# Editing a nanobody against a helix-turn-helix protein

A surface made of short helices and connecting loops poses a mixed chemical problem. Its aromatic rings favor nonpolar cover, while its charged side chains and exposed backbone need polar partners to replace the water a binder displaces. Here a nanobody (VHH) meets such a surface on an HTH cro/C1-type domain-containing protein from the Bacteroidota/Chlorobiota group. All structures and binding outcomes below are computed predictions, not measurements.

Target sequence: MKSFKDIIREIRLQHGKVLREVAFGTGIDQTIINKFELGERKPSRKQVEKLATFYGLDNDELIIAWKSDLLYYDLKDERLSNQILEVAEQKIKYAKTKTSQKV

Starting nanobody: QVQLVETGGGLVQPGGSLRLSCTASGFTISGSAMTWYRQAPGKQRELVAVIQKDDSDTNYTDSVRGRFTISRDNTKNMVYLQMNSLKPEDTAVYYCNVGSRRSWGQGTQVTVSS

Computed backbone of the complex, before any changes:
Amino acid sequence: MKSFKDIIREIRLQHGKVLREVAFGTGIDQTIINKFELGERKPSRKQVEKLATFYGLDNDELIIAWKSDLLYYDLKDERLSNQILEVAEQKIKYAKTKTSQKV
Amino acid sequence: QVQLVETGGGLVQPGGSLRLSCTASGFTISGSAMTWYRQAPGKQRELVAVIQKDDSDTNYTDSVRGRFTISRDNTKNMVYLQMNSLKPEDTAVYYCNVGSRRSWGQGTQVTVSS
Repeated sequence: MKSFKDIIREIRLQHGKVLREVAFGTGIDQTIINKFELGERKPSRKQVEKLATFYGLDNDELIIAWKSDLLYYDLKDERLSNQILEVAEQKIKYAKTKTSQKV
Repeated sequence: QVQLVETGGGLVQPGGSLRLSCTASGFTISGSAMTWYRQAPGKQRELVAVIQKDDSDTNYTDSVRGRFTISRDNTKNMVYLQMNSLKPEDTAVYYCNVGSRRSWGQGTQVTVSS
């Protein structure tokens, strides 16, 4: 699986863009984009969406890559990570059931 | 298939104005950042202007700021570039595109000469 930082670096190179052009097209400062590609800084949701829009990437796919990286970083050294993720999934499923009942 | 067609170029004197149009087909522009580029003879293609999904969120290269205005009409699936106070150095083929996409249309020639 490709990480968020690898996805955005690879698409930039594939499209033949330098960081300055991406900054122009997204409104994100050039030095911040460089830090995203190095994995030294975590973007906001709005910044992820602007990158996806500029690159013509699927918005949901890029958000999934970004959010899954955040979860991985939180859980990678956690011995109970699989159990934590299983319980978190059940909590999300329960919340969706309650939302559907309110409709 | 994504297609973008540029029109509205022509020959104009310095200080004049032109309005370029970009007609999109094969996709709906409302979800995309739209860009204008230009390529002068013997030079690399350069970014000129970008408009985000939000019509008010725009950016311009320094050499055109204050003279060019990018706009969009999502109901007509079109993007525009209003070019005022034209200078000889604005002479180029102008292209529109979706974000950073690498495929190009034919473009529209703008020639500014006295």

Numbering runs sequentially along each chain rather than following an antibody scheme. At the start, the nanobody's framework and CDR2 cover target E21, F24 and G25, CDR2 also reaches target K50 and T53, and CDR3 lies against target Q14, H15, K17 and F54. Each variant is made from, and compared with, the parent sequence, meaning the best design so far. All edits are in the nanobody.

## G31N and S32G

The predicted affinity conferred by G31N and S32G exceeds that of the parent sequence. Both CDR1 positions only graze target T53, before and after, so their contacts do not explain the gain. Moving the flexible glycine along by one position may change the loop's preferred shape. Both edits are carried forward.

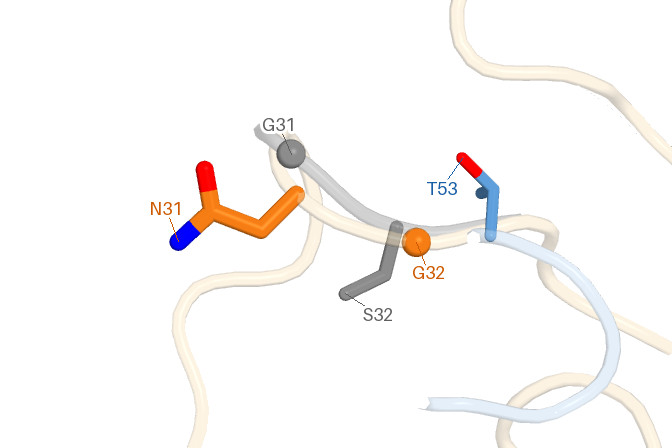
G31N and S32G near target T53, with old side chains gray, new ones orange and target residues blue. These views use one predicted model apiece and draw its polar contacts as dashes; the description keeps to bonds found in a majority of the models.

## G32L and R102Y

Carrying G32L and R102Y, the nanobody falls far short of the parent sequence in predicted binding. No reliable bound structure emerges. In the parent, R102 of CDR3 hydrogen-bonds to the backbone of target Q14 and rests against target H15. Tyrosine lacks arginine's charge and flexible reach, though the added leucine in CDR1 may also contribute.

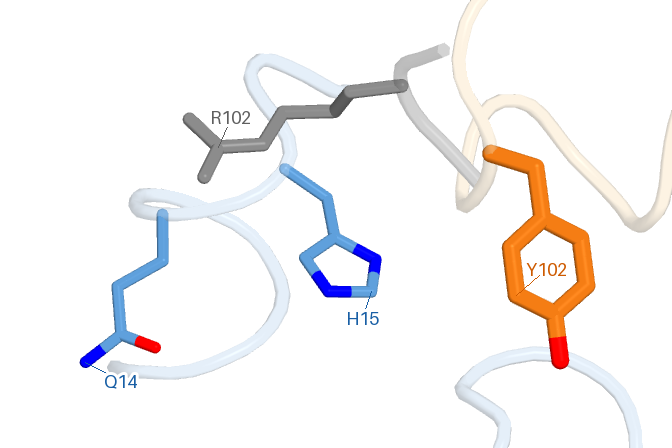
R102Y beside target Q14 and H15, overlaid on the parent's pose.

## A33R and D57P

In the presence of A33R and D57P, modelled binding appears greatly diminished. The model cannot place the nanobody with confidence. Proline removes the carboxylate that pairs D57 of CDR2 with target K50, and it constrains the backbone. Arginine puts a long cation where a CDR1 methyl group just reached target T53. Either could be costly.

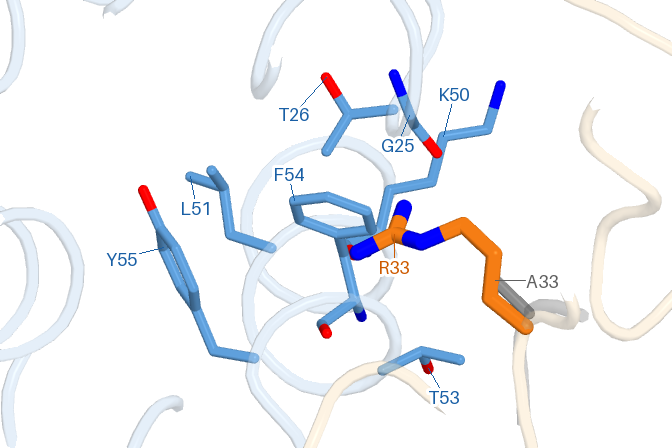
A33R near target K50, T53 and F54, overlaid on the parent's pose.

## Q52V and N59R

Together, Q52V and N59R push predicted binding sharply downward. The docking becomes uncertain. Valine cannot reproduce the hydrogen bond from Q52 to the backbone of target G25. Also in CDR2, N59 only brushes target F24 in this parent, and arginine brings extra bulk and charge beside that ring.

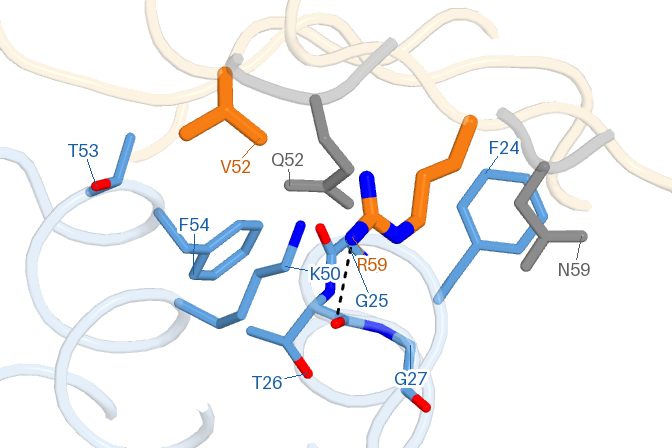
Q52V and N59R with target F24, G25 and neighboring residues.

## Q52L and S100W

Per the model, Q52L and S100W probably impair recognition of the target. L52 rests on target T53, giving up the hydrogen bond to target G25. In CDR3, S100 fits against target H15, K17 and F54, hydrogen-bonding to H15 and the F54 backbone. W100 keeps the bond from its own backbone to H15 and lies against H15 and target Y55, but loses the other interactions.

Elsewhere, nanobody A33 gains contact with target F54, and framework Y37 switches its hydrogen bond from target K17 to E21. The new nonpolar contacts apparently do not repay the lost polar ones.

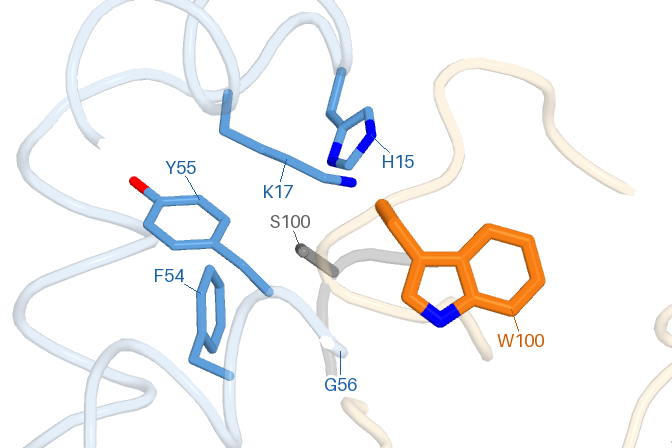
S100W among target H15, K17, F54, Y55 and G56.

## V50E and G99A

With V50E and G99A in place, predicted binding is much weaker than for the parent sequence. No dependable pose is found. V50 of CDR2 covers target F24 and G25, where glutamate would probably bury a charge without a partner. G99 of CDR3 scarcely meets target F54, but even an added methyl group restricts backbone conformation.

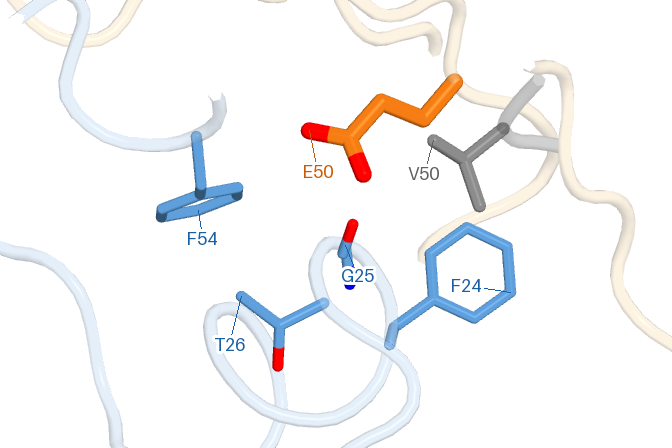
V50E beside target F24, G25, T26 and F54.

## S100Y and R102L

The computed affinity conferred by S100Y and R102L trails that of the parent sequence by a wide margin. The complex is left undefined. Leucine has no side-chain donor for the backbone of target Q14, and tyrosine holds its hydroxyl much farther out than serine does. Both CDR3 contacts around target H15 may therefore be disturbed.

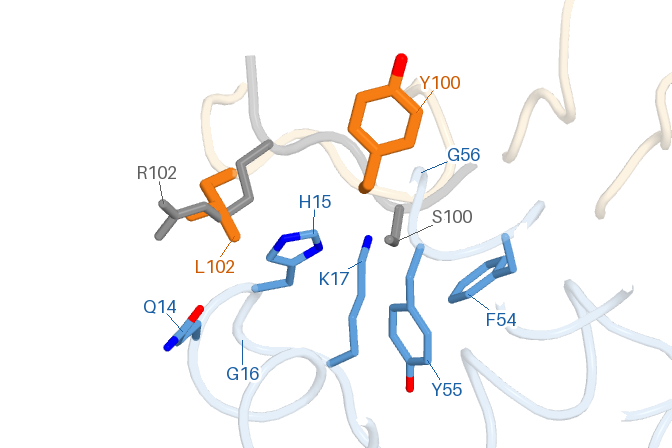
S100Y and R102L near target Q14, H15, K17 and F54.

## D57N and G99N

This nanobody, bearing D57N and G99N, is predicted to underperform the parent sequence badly. Its placement is unreliable. Asparagine preserves the size of D57 but cannot form a salt bridge with target K50. The simultaneous loss of glycine beside target F54 prevents us from blaming charge alone.

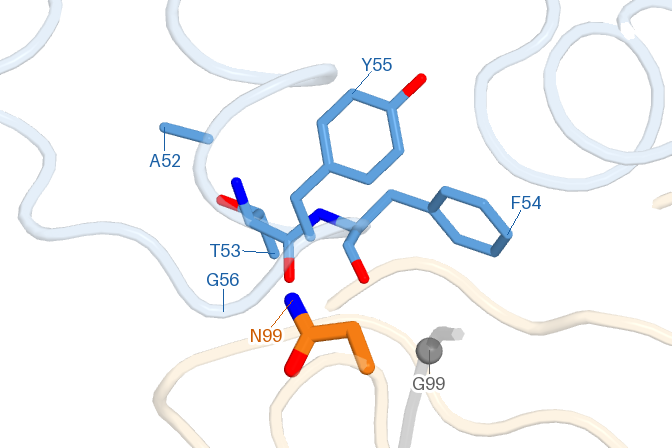
G99N near target T53, F54 and Y55, overlaid on the parent's pose.

## N59G and R102H

With N59G and R102H present, binding appears severely reduced in the model. No clear interface forms. Glycine removes the side chain next to target F24. Histidine can donate a hydrogen bond, but it is shorter than arginine and mostly neutral, so it may not reach the backbone of target Q14.

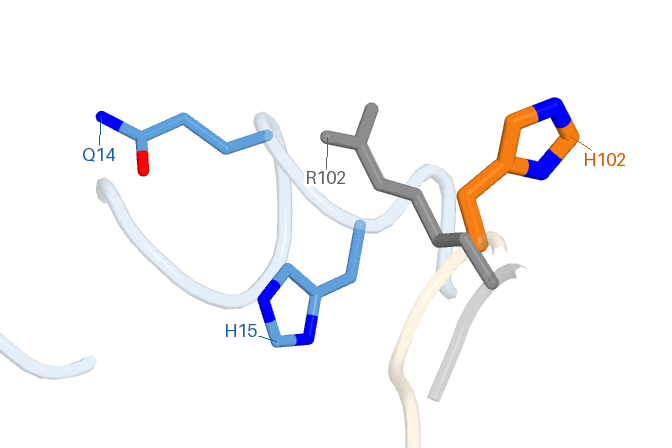
R102H beside target Q14 and H15.

## G32V and S100T

In short, G32V and S100T drive expected binding far downward. The model settles on no trustworthy pose. Threonine retains serine's hydroxyl, but its branch could alter how that group points toward target H15 and F54. Valine also replaces a flexible glycine near target T53, so the cause remains ambiguous.

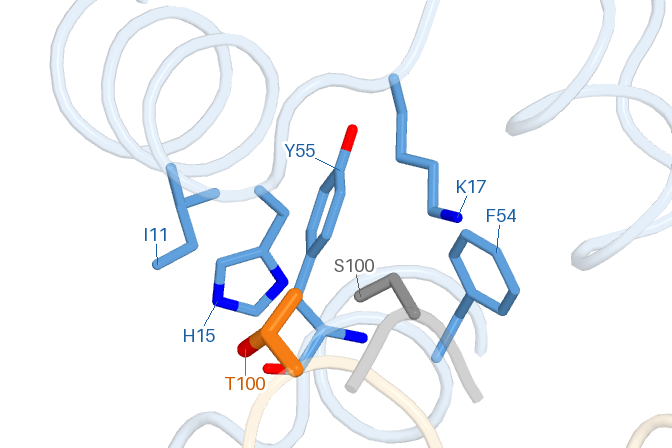
S100T among target H15, K17 and F54, overlaid on the parent's pose.

## A33R and G99A

According to the model, A33R and G99A probably impair recognition severely. The bound orientation is unresolved. Each edit enlarges a small residue at the edge of target T53 or F54, so crowding is plausible. Both have already appeared with other partners, and this pairing does not separate their effects.

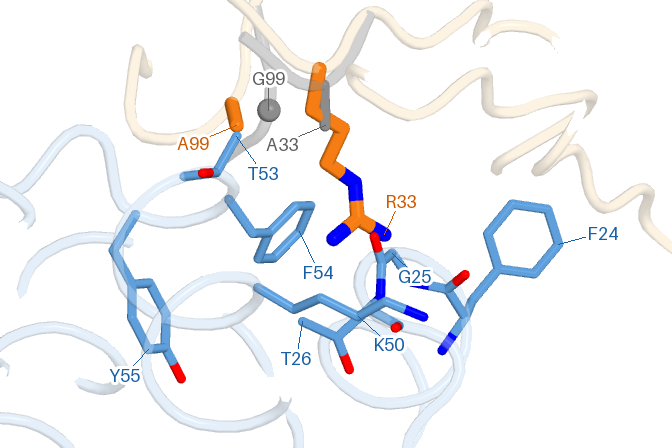
A33R and G99A near target T53 and F54, overlaid on the parent's pose.

## G32Y and D57E

With G32Y and D57E in place, predicted binding is stronger than for the parent sequence. Where glycine only skimmed target T53, Y32 lies against target G56, whose lack of a side chain lets a ring approach the backbone. E57 keeps the salt bridge to target K50 with a longer reach.

Nanobody A33 also gains a backbone-to-backbone hydrogen bond with target T53, while Y37 and N59 settle against target K17 and F24, respectively. This suggests closer seating across the site, although neither edit can be credited alone. Both are carried forward.

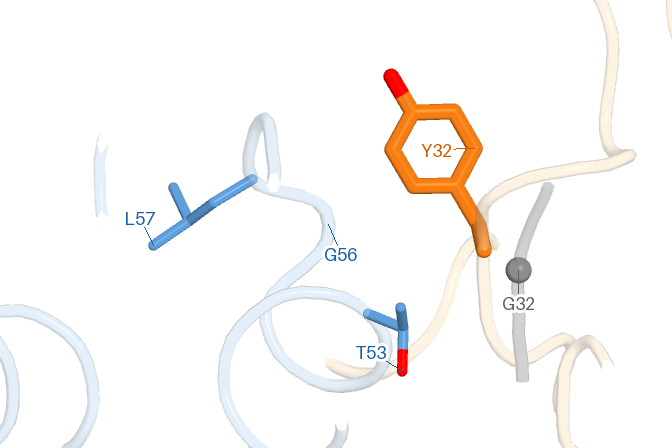
G32Y beside target T53, G56 and L57.

## Y32F and G99A

The predicted affinity conferred by Y32F and G99A lies far below that of the parent sequence. Confidence in the pose is lost. Phenylalanine keeps the ring that covers target G56 and drops only the hydroxyl. Because that change is conservative, suspicion falls on the recurring G99A, though a role for the hydroxyl is not excluded.

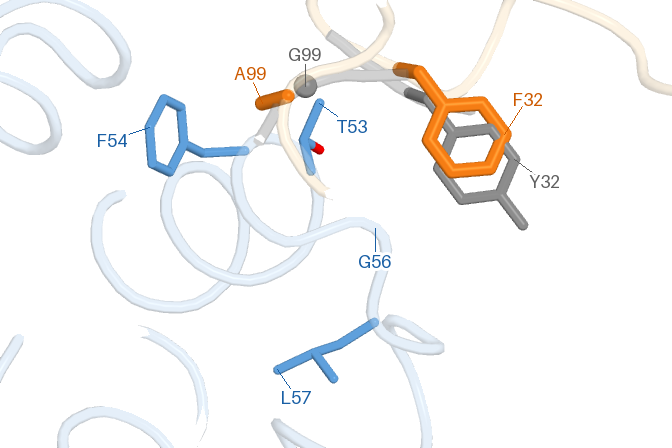
Y32F and G99A near target T53, F54, G56 and L57.

## N31D and G99A

The nanobody with N31D and G99A performs far worse than the parent sequence in modelled binding. It has no well-defined position on the target. N31D adds a charge where contact with target T53 is marginal. G99A has now accompanied large losses with several different partners, suggesting that CDR3 needs glycine's small size or backbone freedom.

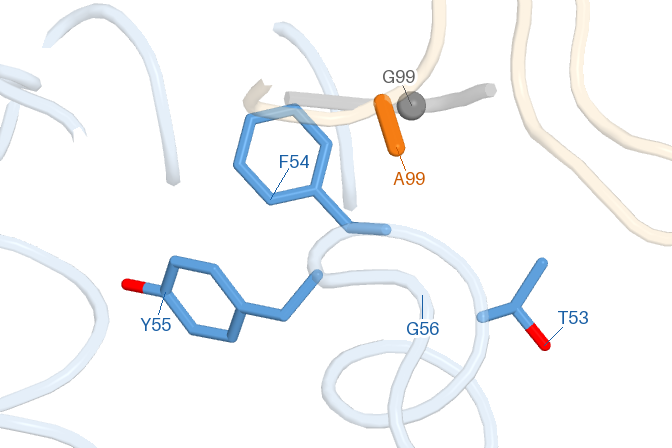
G99A beside target T53, F54, Y55 and G56.

## A33W and R102S

In the presence of A33W and R102S, predicted binding appears drastically diminished. No convincing complex results. Tryptophan could still supply the backbone hydrogen bond that A33 makes to target T53, but its bulk may prevent so close an approach. Serine is probably too short to replace R102 at target Q14 and H15.

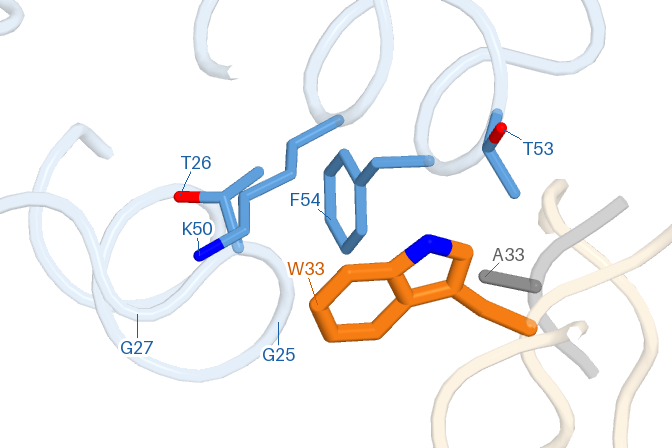
A33W near target G25, K50, T53 and F54.

## D55G and S56I

Taken together, D55G and S56I move predicted binding upward. Neither CDR2 position makes lasting contact with the target, before or after, so direct contacts offer no explanation. Removing a charge and changing the loop's flexibility may help position nearby Q52 and E57 of the nanobody. Both edits are carried forward.

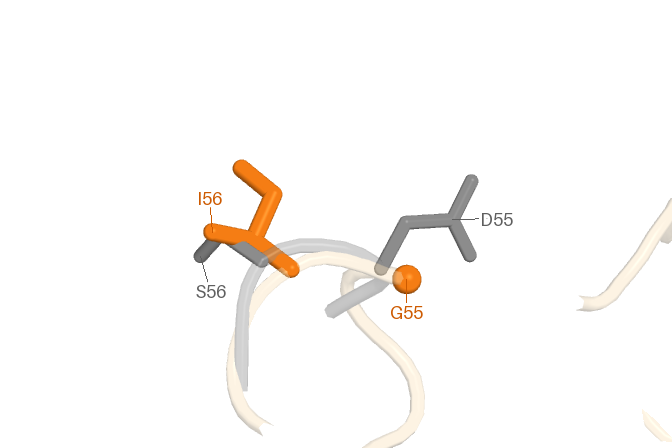
D55G and S56I, with no target residue close enough to be drawn.

## V50E and S100Q

The model indicates that V50E and S100Q probably weaken recognition greatly. The pose is indeterminate. Glutamate again replaces the nonpolar cover over target F24 and G25. Glutamine is polar, but its length probably suits the short hydrogen-bonding distances around target H15 and F54 poorly.

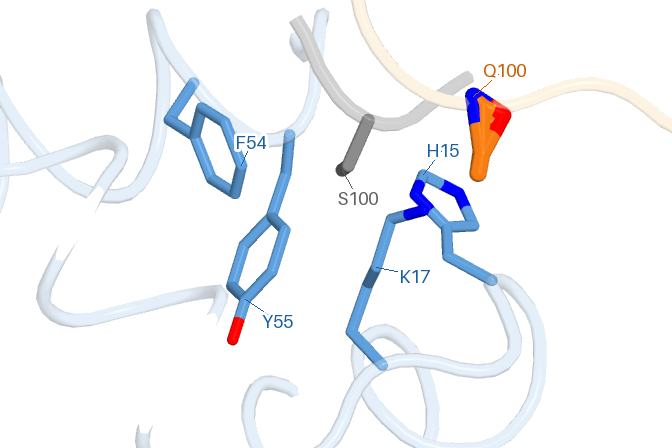
S100Q among target H15, K17, F54 and Y55, overlaid on the parent's pose.

## Y32K and R102K

With Y32K and R102K in place, expected binding is far weaker than for the parent sequence. No firm docking is obtained. K32 removes the ring over target G56. K102 preserves the positive charge but lacks the flat guanidinium group, which may matter at target Q14 and H15.

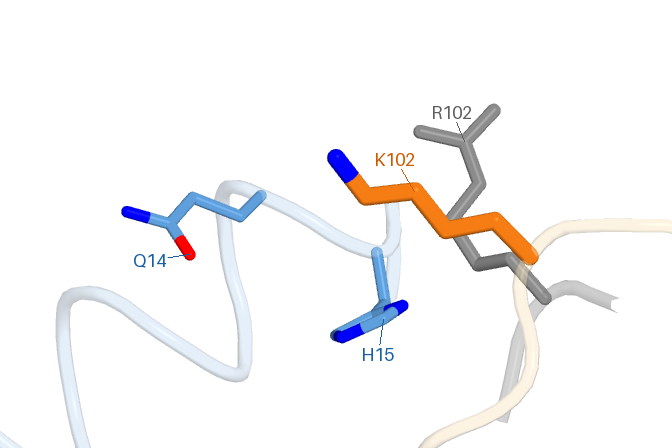
R102K beside target Q14 and H15.

## What the target wants from a binder

The best design carries G31N, S32Y, D55G, S56I and D57E. It is predicted to bind far better than the starting nanobody, with a confidently modelled interface.

Final sequence: QVQLVETGGGLVQPGGSLRLSCTASGFTISNYAMTWYRQAPGKQRELVAVIQKDGIETNYTDSVRGRFTISRDNTKNMVYLQMNSLKPEDTAVYYCNVGSRRSWGQGTQVTVSS

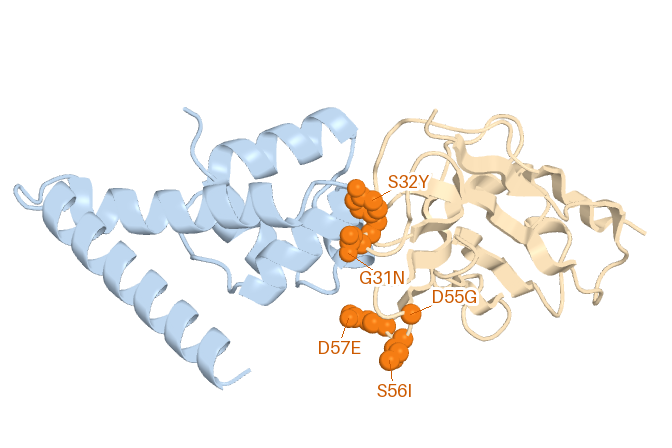
The final complex, with the target pale blue, the nanobody pale orange and side chains that differ from the start as orange spheres.

The predictions favor nonpolar cover over target F24 and G25, supplied by nanobody L47 and V50, with Y37 against target K17. Around this patch, hydrogen bonds reach the target's backbone: nanobody Q52 to G25, N59 to F24, and the main chain of the small A33 to T53. An acid at nanobody position 57 pairs with target K50, and tyrosine at 32 covers target G56.

In CDR3, the predictions favor glycine at 99, a small serine at 100 bridging target H15 and F54, and arginines at 101 and 102 bonding to the backbones of target G56 and Q14, respectively.

They disfavor charge at nanobody position 50, bulk at 33, nonpolar residues at 52, loss of the acid at 57, and every tested replacement of G99, S100 or R102. Since all edits came in pairs, these preferences are inferred rather than isolated. The predicted gains come from CDR1 and CDR2, including positions off the interface, with CDR3 left unchanged.